# An antibody Fv against an archaeal winged helix-turn-helix regulator

The surface this antibody covers is mostly helical, rich in lysines and glutamates, with aromatic side chains among them and some loop and strand alongside. It belongs to a winged helix-turn-helix transcriptional regulator from Archaea, of which the sequence here may be a single domain.

Target: MKDDKFLKCIVDANRRKILKFLGEGEKCVNEISEFTGIEQSLVSHHLKMLRDCGLVKGRQDGKKTMYSLSDDEIYSIIKMIEKVAYKIIKECE

Starting Fv: VH: QVQLVQSGAEVKKPGASVKVSCKAFGYNFTQDILHWVRQAPGQGLEWVGNIFPDYGSTRYAQKFQGRVTMTRDTSISTAYMELSRLRSDDTAVYYCARVQPKLGGALGSWGQGTMVTVSS VL: DIQMTQSPSSVSASVGDRVTIACQASQYINDYLNWYQQRPGKAPQLLIYKASSLLSGVPSRFSGSGSGTDFTLTINSLQPEDFATYYCQQNYQLPLTFGGGTKLEIK

This is the structural model for those sequences.
């Protein structure tokens, strides 16, 4: 199911943070790592997963790959999920 | 040791511009995002914008868009913030601060601050 | 923009007291919440990052907790050097935003 694949791709909090930052425009791995505080090799791993899901696309710019969202609505979906989850689901374990 | 050394205090009249420098020591200047944060006297902290020195990309807080320019000179490991059309409510201490990815992207190193006073 | 609401705005306390400072985000920020200490006339200094991780060299009497939107800084057994202003700050998204600050004063 395509919607299942999409959901599995965004359950990870680090991937959601990356997607939100990409909502501001294209970025290289190093800038993503700097802003998100996620180690650079782990950012690369998450970007590969996001690209395999089709949520992120890459553009070669010299030796760097510049990453961007495949669709502007991805940003809106992530923002809405977080907003609704905050209002409804309590932190409990 | 990581150190950020800022330029000295400035006194300006309304309508003027100010350019504050921030020289970096002890780390690879091109690889870490630098943020600019200001603090009006007796007030809290307010984000102004940032720069990624590698390719010079910038982001500015909306209230400063059109009045602020952030630049860098990688040959001397120095970042700059220029604020134009100054008004009295721009009176503040302006800090540069370095992002540290190992600290979850927190601002681990701060410059000593530059007081900018705007008075008629 | 994510608003950070910090309370109380000031606290009077004595050496040896336990102080708790609250910080609330207007929307989900996971654990991307940092705490800074600022002494008068000085730049802010990082104390805690990622909600609960203590920066190396910061005394263990400082602790942070919380995730999502509700966060707490606790100072156990206050020392004279702890009288300063404390700020929470989110780095989940731009613009970076700070709480209004909590001034900790000697009683």
């Amino acid at each position: 199911m395509k919607d299942d694949k999409f959901l599995k791709c965004i359950v990870d909090a680090n991937r959601r943070k990356i997607l939100k930052f990409l909502g501001e425009g294209e970025k290289c791995v190093n800038e993503i790592s700097e802003f998100t505080g996620i180690e650079q090799s782990l950012v690369s791993h998450h970007l590969k997963m996001l690209r395999d899901c089709g949520l992120v696309k890459g553009r070669q710019d010299g030796k760097k790959t510049m990453y961007s969202l495949s669709d502007d609505e991805i940003y809106s979906i992530i923002k809405m999920i977080e907003k609704v989850a905050y209002k409804i689901i309590k932190e409990c374990e | 040791q990581v150190q950020l050394v800022q330029s000295g205090a400035e006194v300006k009249k309304p309508g003027a511009s100010v350019k504050v420098s921030c020289k970096a020591f002890g780390y690879n200047f091109t690889q870490d995002i630098l943020h600019w944060v200001r603090q009006a006297p007796g007030q809290g902290l307010e984000w102004v914008g940032n720069i990624f020195p590698d390719y010079g990309s910038t982001r500015y807080a909306q209230k400063f868009q059109g009045r602020v320019t952030m630049t860098r000179d990688t040959s001397i490991s120095t970042a700059y913030m220029e604020l134009s059309r100054l008004r009295s409510d721009d009176t503040a201490v302006y800090y540069c601060a370095r992002v540290q990815p190992k600290l979850g992207g927190a601002l681990g190193s701060w410059g000593q601050g530059t007081m900018v006073t705007v008075s008629s | 923009d994510i608003q950070m609401t910090q309370s109380p705005s000031s606290v009077s306390a004595s050496v040896g007291d336990r102080v708790t400072i609250a910080c609330q985000a207007s929307q989900y920020i996971n654990d991307y919440l940092n705490w800074y200490q600022q002494r008068p006339g000085k730049a802010p200094q990082l104390l805690i990052y990622k909600a609960s991780s203590l920066l190396s060299g910061v005394p263990s009497r400082f602790s942070g907790s919380g995730s999502g939107t509700d966060f707490t800084l606790t100072i156990n057994s206050l020392q004279p050097e702890d009288f300063a202003t404390y700020y929470c700050q989110q780095n989940y998204q731009l613009p970076l935003t700070f709480g209004g600050g909590t001034k900790l004063e000697i009683k």

Antibody residues are marked HC (heavy chain) or LC (light chain), and unmarked residues belong to the target. Numbering runs sequentially along each chain. All structures and outcomes are model predictions, so experiments could tell a different story.

At the start, the heavy-chain loops gather around target N30, E31, E34 and F35 and reach across to K64 and M66. The light chain covers K17, K20, E82 and Y86. Each trial modifies the parent, meaning the best design so far.

## 1. HC V99->H

HC V99->H, in CDR-H3, is predicted to impair binding. The valine only grazes E34, and the variant has no reliable pose. A larger, polar ring may fit poorly, but so light a contact explains little.

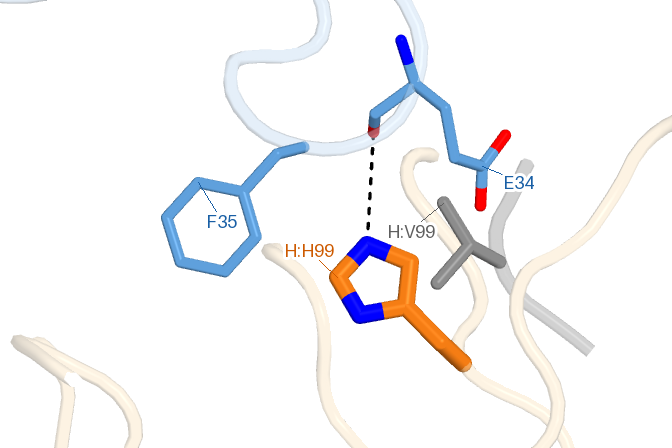
HC V99->H beside target E34 and F35, with the old side chain gray, the new one orange and target residues blue. Dashes in these pictures mark polar contacts in a single prediction; only those that persist from model to model count as bonds in the text.

## 2. HC F52->W and LC N91->S

Together, HC F52->W and LC N91->S are expected to hurt. In the parent, the CDR-H2 phenylalanine rests against N30 and E31, while the backbone of the CDR-L3 asparagine hydrogen-bonds to K17. The variant cannot be placed with confidence, and either substitution could be responsible.

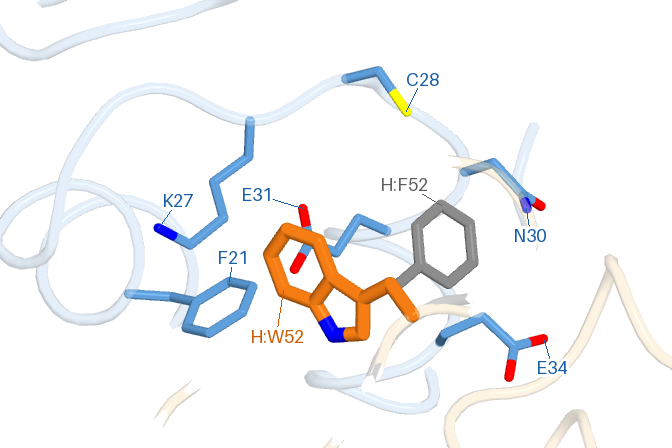
HC F52->W, overlaid on the parent's pose, near target C28, N30 and E31.

## 3. HC S57->D and HC G105->Y

Pairing HC S57->D with HC G105->Y is predicted to destabilize the complex. The CDR-H2 serine hydrogen-bonds to E31, and the CDR-H3 glycine brushes E34, F35 and G37. Aspartate might repel E31 and tyrosine might crowd the surface, but the effects are not separated and the new pose is uncertain.

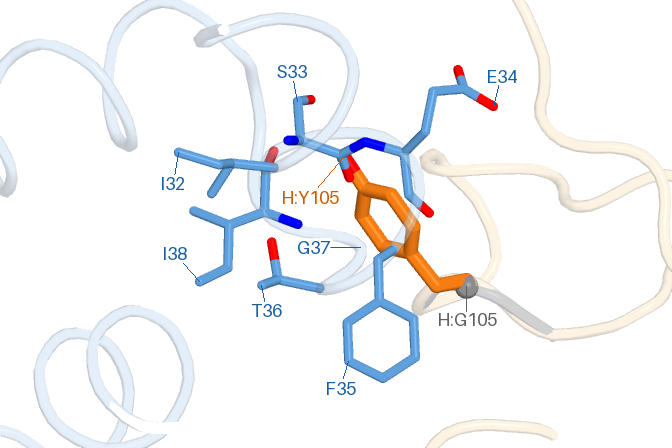
HC G105->Y, overlaid on the parent's pose, along target I32 through I38.

## 4. HC Q31->S

In CDR-H1, HC Q31->S is expected to hurt. The glutamine hydrogen-bonds to N30 through its backbone, which serine could also do. The side chain may therefore matter too, though there is no dependable pose to show how.

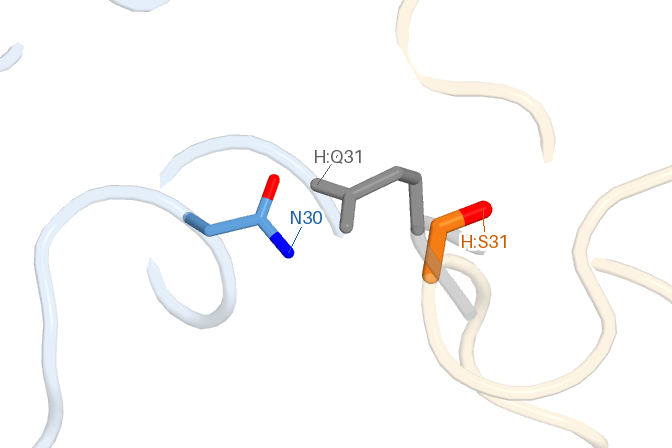
HC Q31->S next to target N30.

## 5. LC N91->D

On its own, LC N91->D is predicted to impair binding. An acid near K17 looks attractive, but the parent's bond to that lysine comes from the backbone and needs no charge. With the variant's placement unresolved, the contacts leave the loss unexplained.

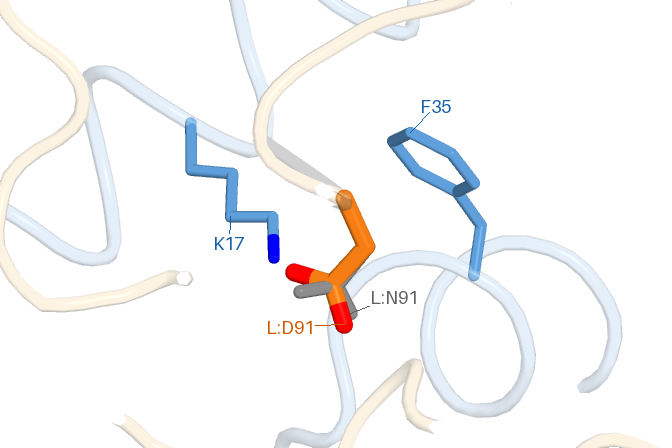
LC N91->D, superposed on the parent's pose, with target K17 and F35.

## 6. HC I33->F

HC I33->F is predicted to destabilize the complex. This CDR-H1 isoleucine lies against E34 and F35, and its backbone hydrogen-bonds to E34. Phenylalanine keeps the hydrophobic character yet yields no trustworthy pose, suggesting that shape matters here.

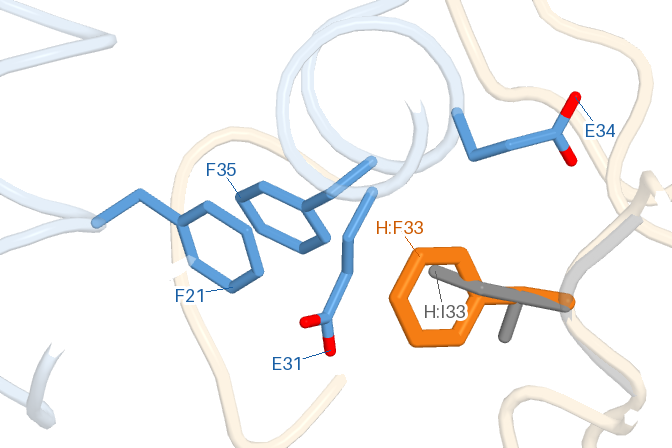
HC I33->F, superposed on the parent's pose, among target F21, E31, E34 and F35.

## 7. HC I33->W

The larger substitution HC I33->W is expected to hurt as well. Again the model settles on no clear arrangement. A rigid indole probably cannot reproduce the fit of branched isoleucine against E34 and F35.

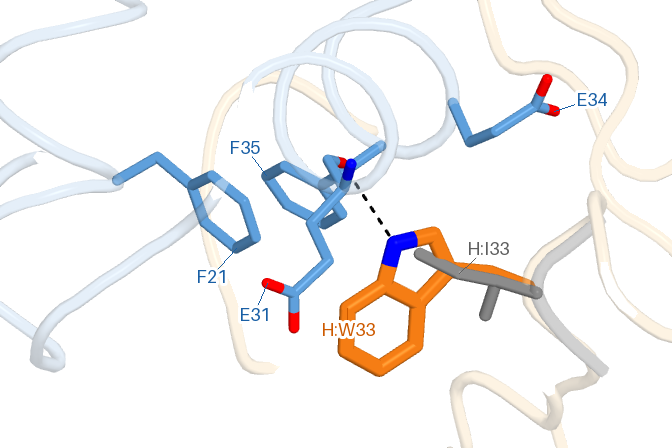
HC I33->W with target F21, E31, E34 and F35.

## 8. HC D54->S and LC Y32->E

Combining HC D54->S and LC Y32->E is predicted to impair binding, so the starting design remains the parent. The first removes the CDR-H2 charge that pairs with K64, and the second removes a CDR-L1 ring lying against K17. Glutamate could in principle pair with that lysine, but no reliable pose supports this, and either loss might account for the result.

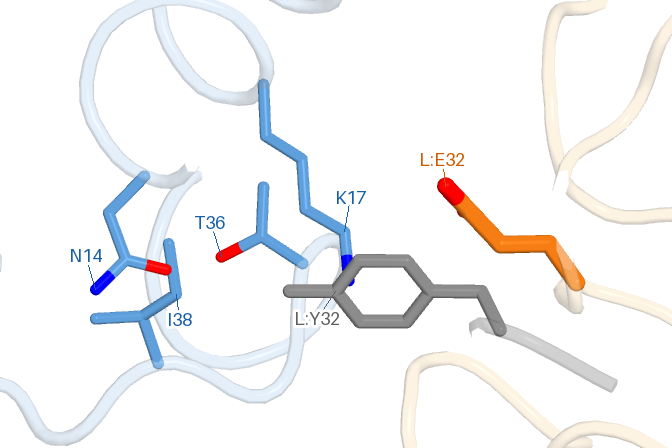
LC Y32->E near target N14, K17, T36 and I38.

## 9. HC D32->S

HC D32->S is predicted to stabilize the complex greatly, and the variant becomes the parent. The CDR-H1 aspartate presses against E34, putting like charges together, whereas serine is neutral and makes only light contact. Relief of that repulsion is the likely explanation.

The neighbours adjust too. HC I33 gains packing against E31, and HC R59 no longer sits close to the like-charged K27. E31 loses its hydrogen bond from HC S57 and its salt bridge with HC R59, apparently an affordable price.

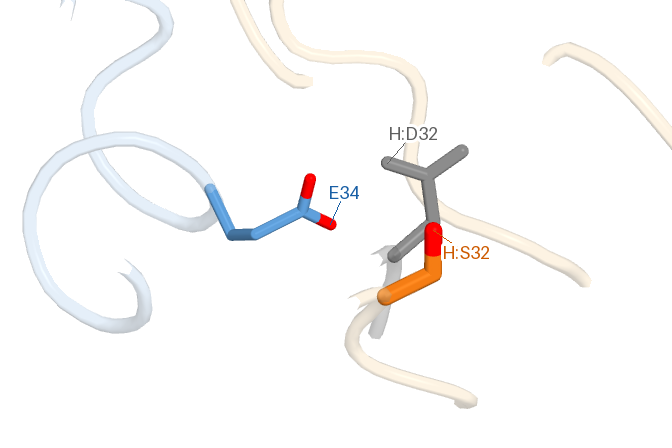
HC D32->S beside target E34.

## 10. HC T30->A and LC Y92->E

Made together, HC T30->A and LC Y92->E are predicted to improve binding, and both are carried forward. Neither residue at HC position 30 keeps steady contact with the target. In CDR-L3, the tyrosine lies against K17, K20 and E82 and hydrogen-bonds to E82. Glutamate instead makes a salt bridge with K20 and a backbone hydrogen bond to K17, although its charge sits near E82.

LC Q93 switches its hydrogen bond from K20 to K79, while LC Q27 loses its packing against Y86 and LC Y32 its hydrogen bond to N14. The new salt bridge is a plausible contributor, but neither substitution is tested alone.

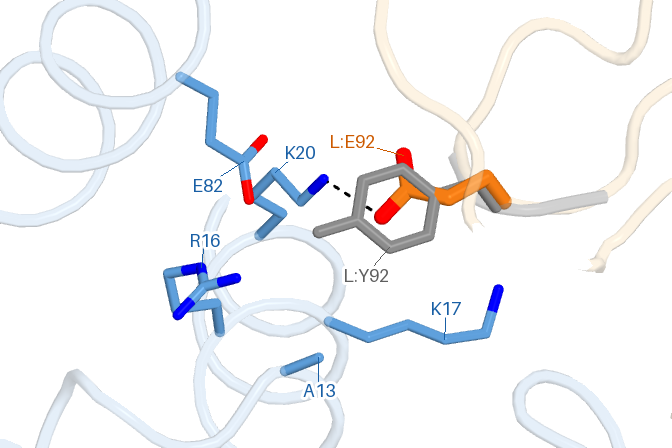
LC Y92->E among target A13, R16, K17, K20 and E82.

## 11. LC N30->I

In CDR-L1, LC N30->I is expected to hurt. Asparagine and isoleucine both just skim A13, so the contacts offer no clear cause. The substitution may add hydrophobic surface without burying it.

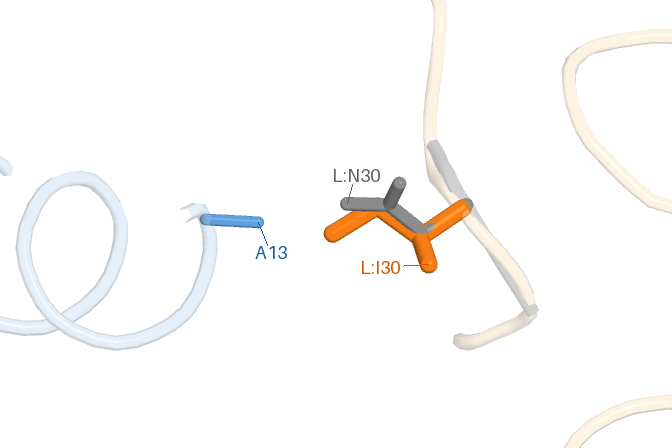
LC N30->I next to target A13.

## 12. HC I33->D and LC N30->F

HC I33->D with LC N30->F is predicted to destabilize the complex severely. No convincing pose emerges. In the parent, HC I33 nestles against E31, E34 and F35, so aspartate would put an acid in place of hydrophobic packing, beside the glutamates. That seems costly, though the phenylalanine near A13 may share the blame.

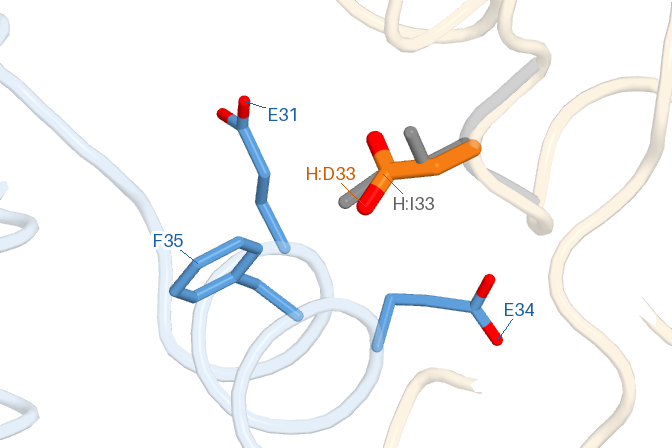
HC I33->D, overlaid on the parent's pose, with target E31, E34 and F35.

## 13. HC I33->H

HC I33->H is predicted to impair binding. Histidine keeps the backbone bond to E34 and the packing against E31 and F35, and adds a hydrogen bond to E31. However, it gives up packing against E34, and HC S32 loses the hydrogen bond it makes to E34 in the parent. HC F52 also comes away from C28, and LC L94 from F21. The added bond seems not to repay the disturbed fit.

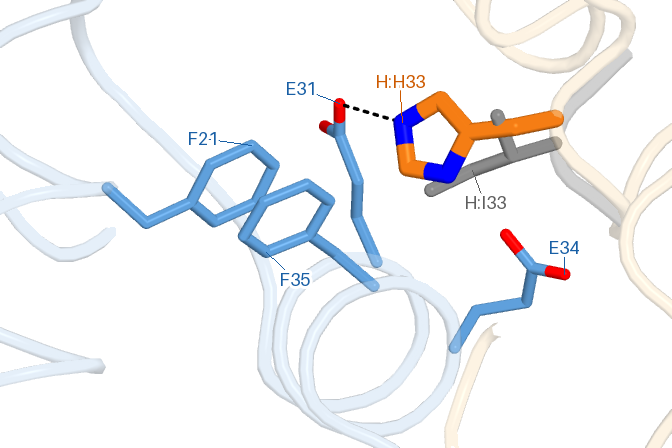
HC I33->H among target F21, E31, E34 and F35.

## 14. HC R59->A

In CDR-H2, HC R59->A is expected to help, and it joins the parent. By this stage the arginine lies against E24 and forms a salt bridge with it, while alanine keeps only the packing. Losing a salt bridge does not itself explain a gain. Perhaps ordering a long, charged side chain here costs more than the pairing returns.

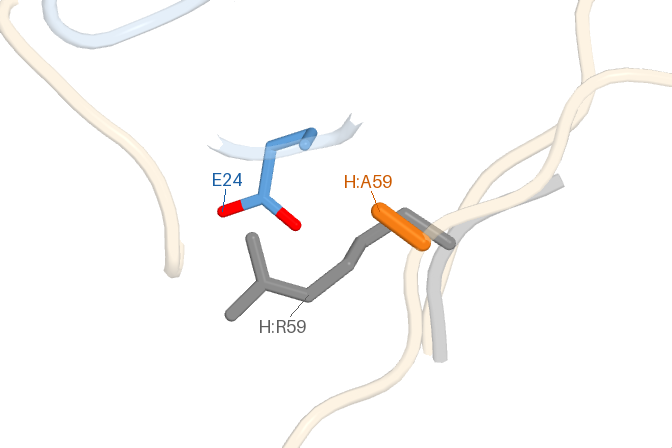
HC R59->A beside target E24.

## 15. HC D54->S

Taken alone, HC D54->S is predicted to destabilize the complex. The salt bridge with K64 disappears, and serine finds no lasting partner. HC F52 loses its packing against C28, and HC S57 shifts its hydrogen bond from K27 to E31. This charge pair appears worth keeping, consistent with trial 8.

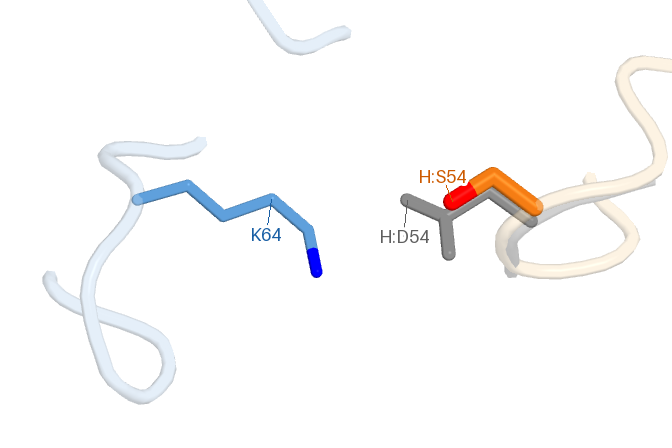
HC D54->S near target K64.

## 16. HC I33->Y

HC I33->Y is predicted to impair binding sharply. Tyrosine contacts F21, E31 and F35 and hydrogen-bonds to E31, but loses isoleucine's packing and backbone bond to E34. HC Y55 loses its hydrogen bonds to E31 and the C28 backbone, and HC F52 leaves C28, although HC S57 gains a bond to E31. The ring seems to make room for itself at its neighbours' expense.

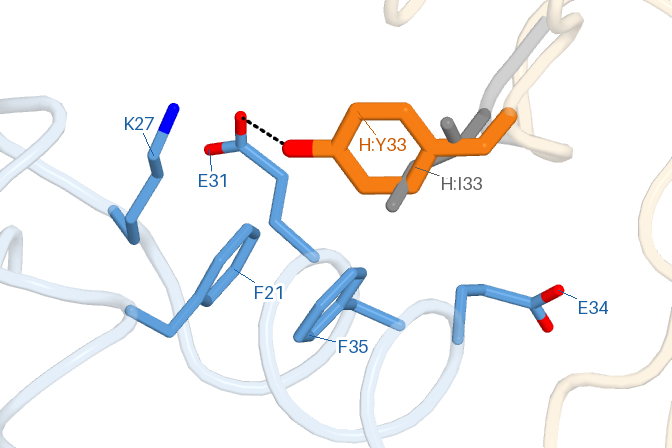
HC I33->Y among target F21, K27, E31, E34 and F35.

## The resulting design and the target's preferences

The best design is the variant from trial 14, carrying HC T30->A, HC D32->S, HC R59->A and LC Y92->E. It is predicted to bind far better than the start, and its interface is modelled with confidence.

Its sequence: VH: QVQLVQSGAEVKKPGASVKVSCKAFGYNFAQSILHWVRQAPGQGLEWVGNIFPDYGSTAYAQKFQGRVTMTRDTSISTAYMELSRLRSDDTAVYYCARVQPKLGGALGSWGQGTMVTVSS VL: DIQMTQSPSSVSASVGDRVTIACQASQYINDYLNWYQQRPGKAPQLLIYKASSLLSGVPSRFSGSGSGTDFTLTINSLQPEDFATYYCQQNEQLPLTFGGGTKLEIK

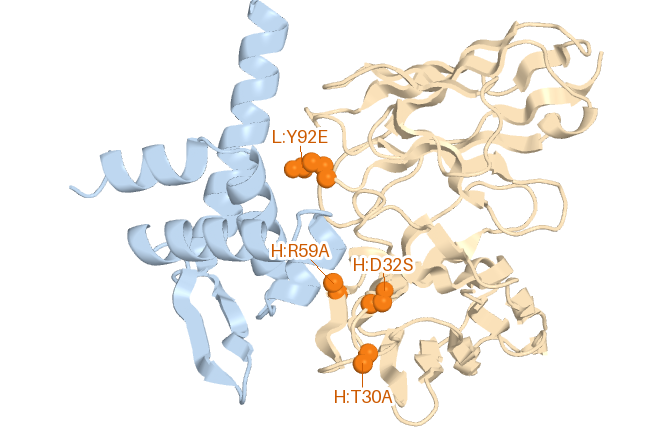
The whole final complex, with the target pale blue, the binder pale orange and side chains that differ from the start as orange spheres.

The predictions favor a close, uncharged fit around target E31, E34 and F35. Branched, aliphatic HC I33 outperforms every ring tried there, and small, neutral HC S32, which hydrogen-bonds to E34 in the final model, is much preferred to aspartate. Alongside them, HC Q31 bonds to N30, and the aromatic HC F52 and HC Y55 cover C28 and E31. HC V99, against E34, is better left as valine than changed to histidine.

Charge is favored selectively. HC D54 should stay acidic for K64, while alanine is preferred to arginine at HC position 59, opposite E24. LC E92 pairs with K20, though its predicted benefit is seen only together with HC A30. Elsewhere in the light chain, LC Y32 and neutral LC N91 hold K17, LC Q93 reaches K79, and hydrophobic LC L94 lies against F21, E24 and F35.

The models argue against acids facing E34, rings at HC position 33, hydrophobic replacements for LC N30, and new hydrogen bonds that come at the cost of the surrounding packing.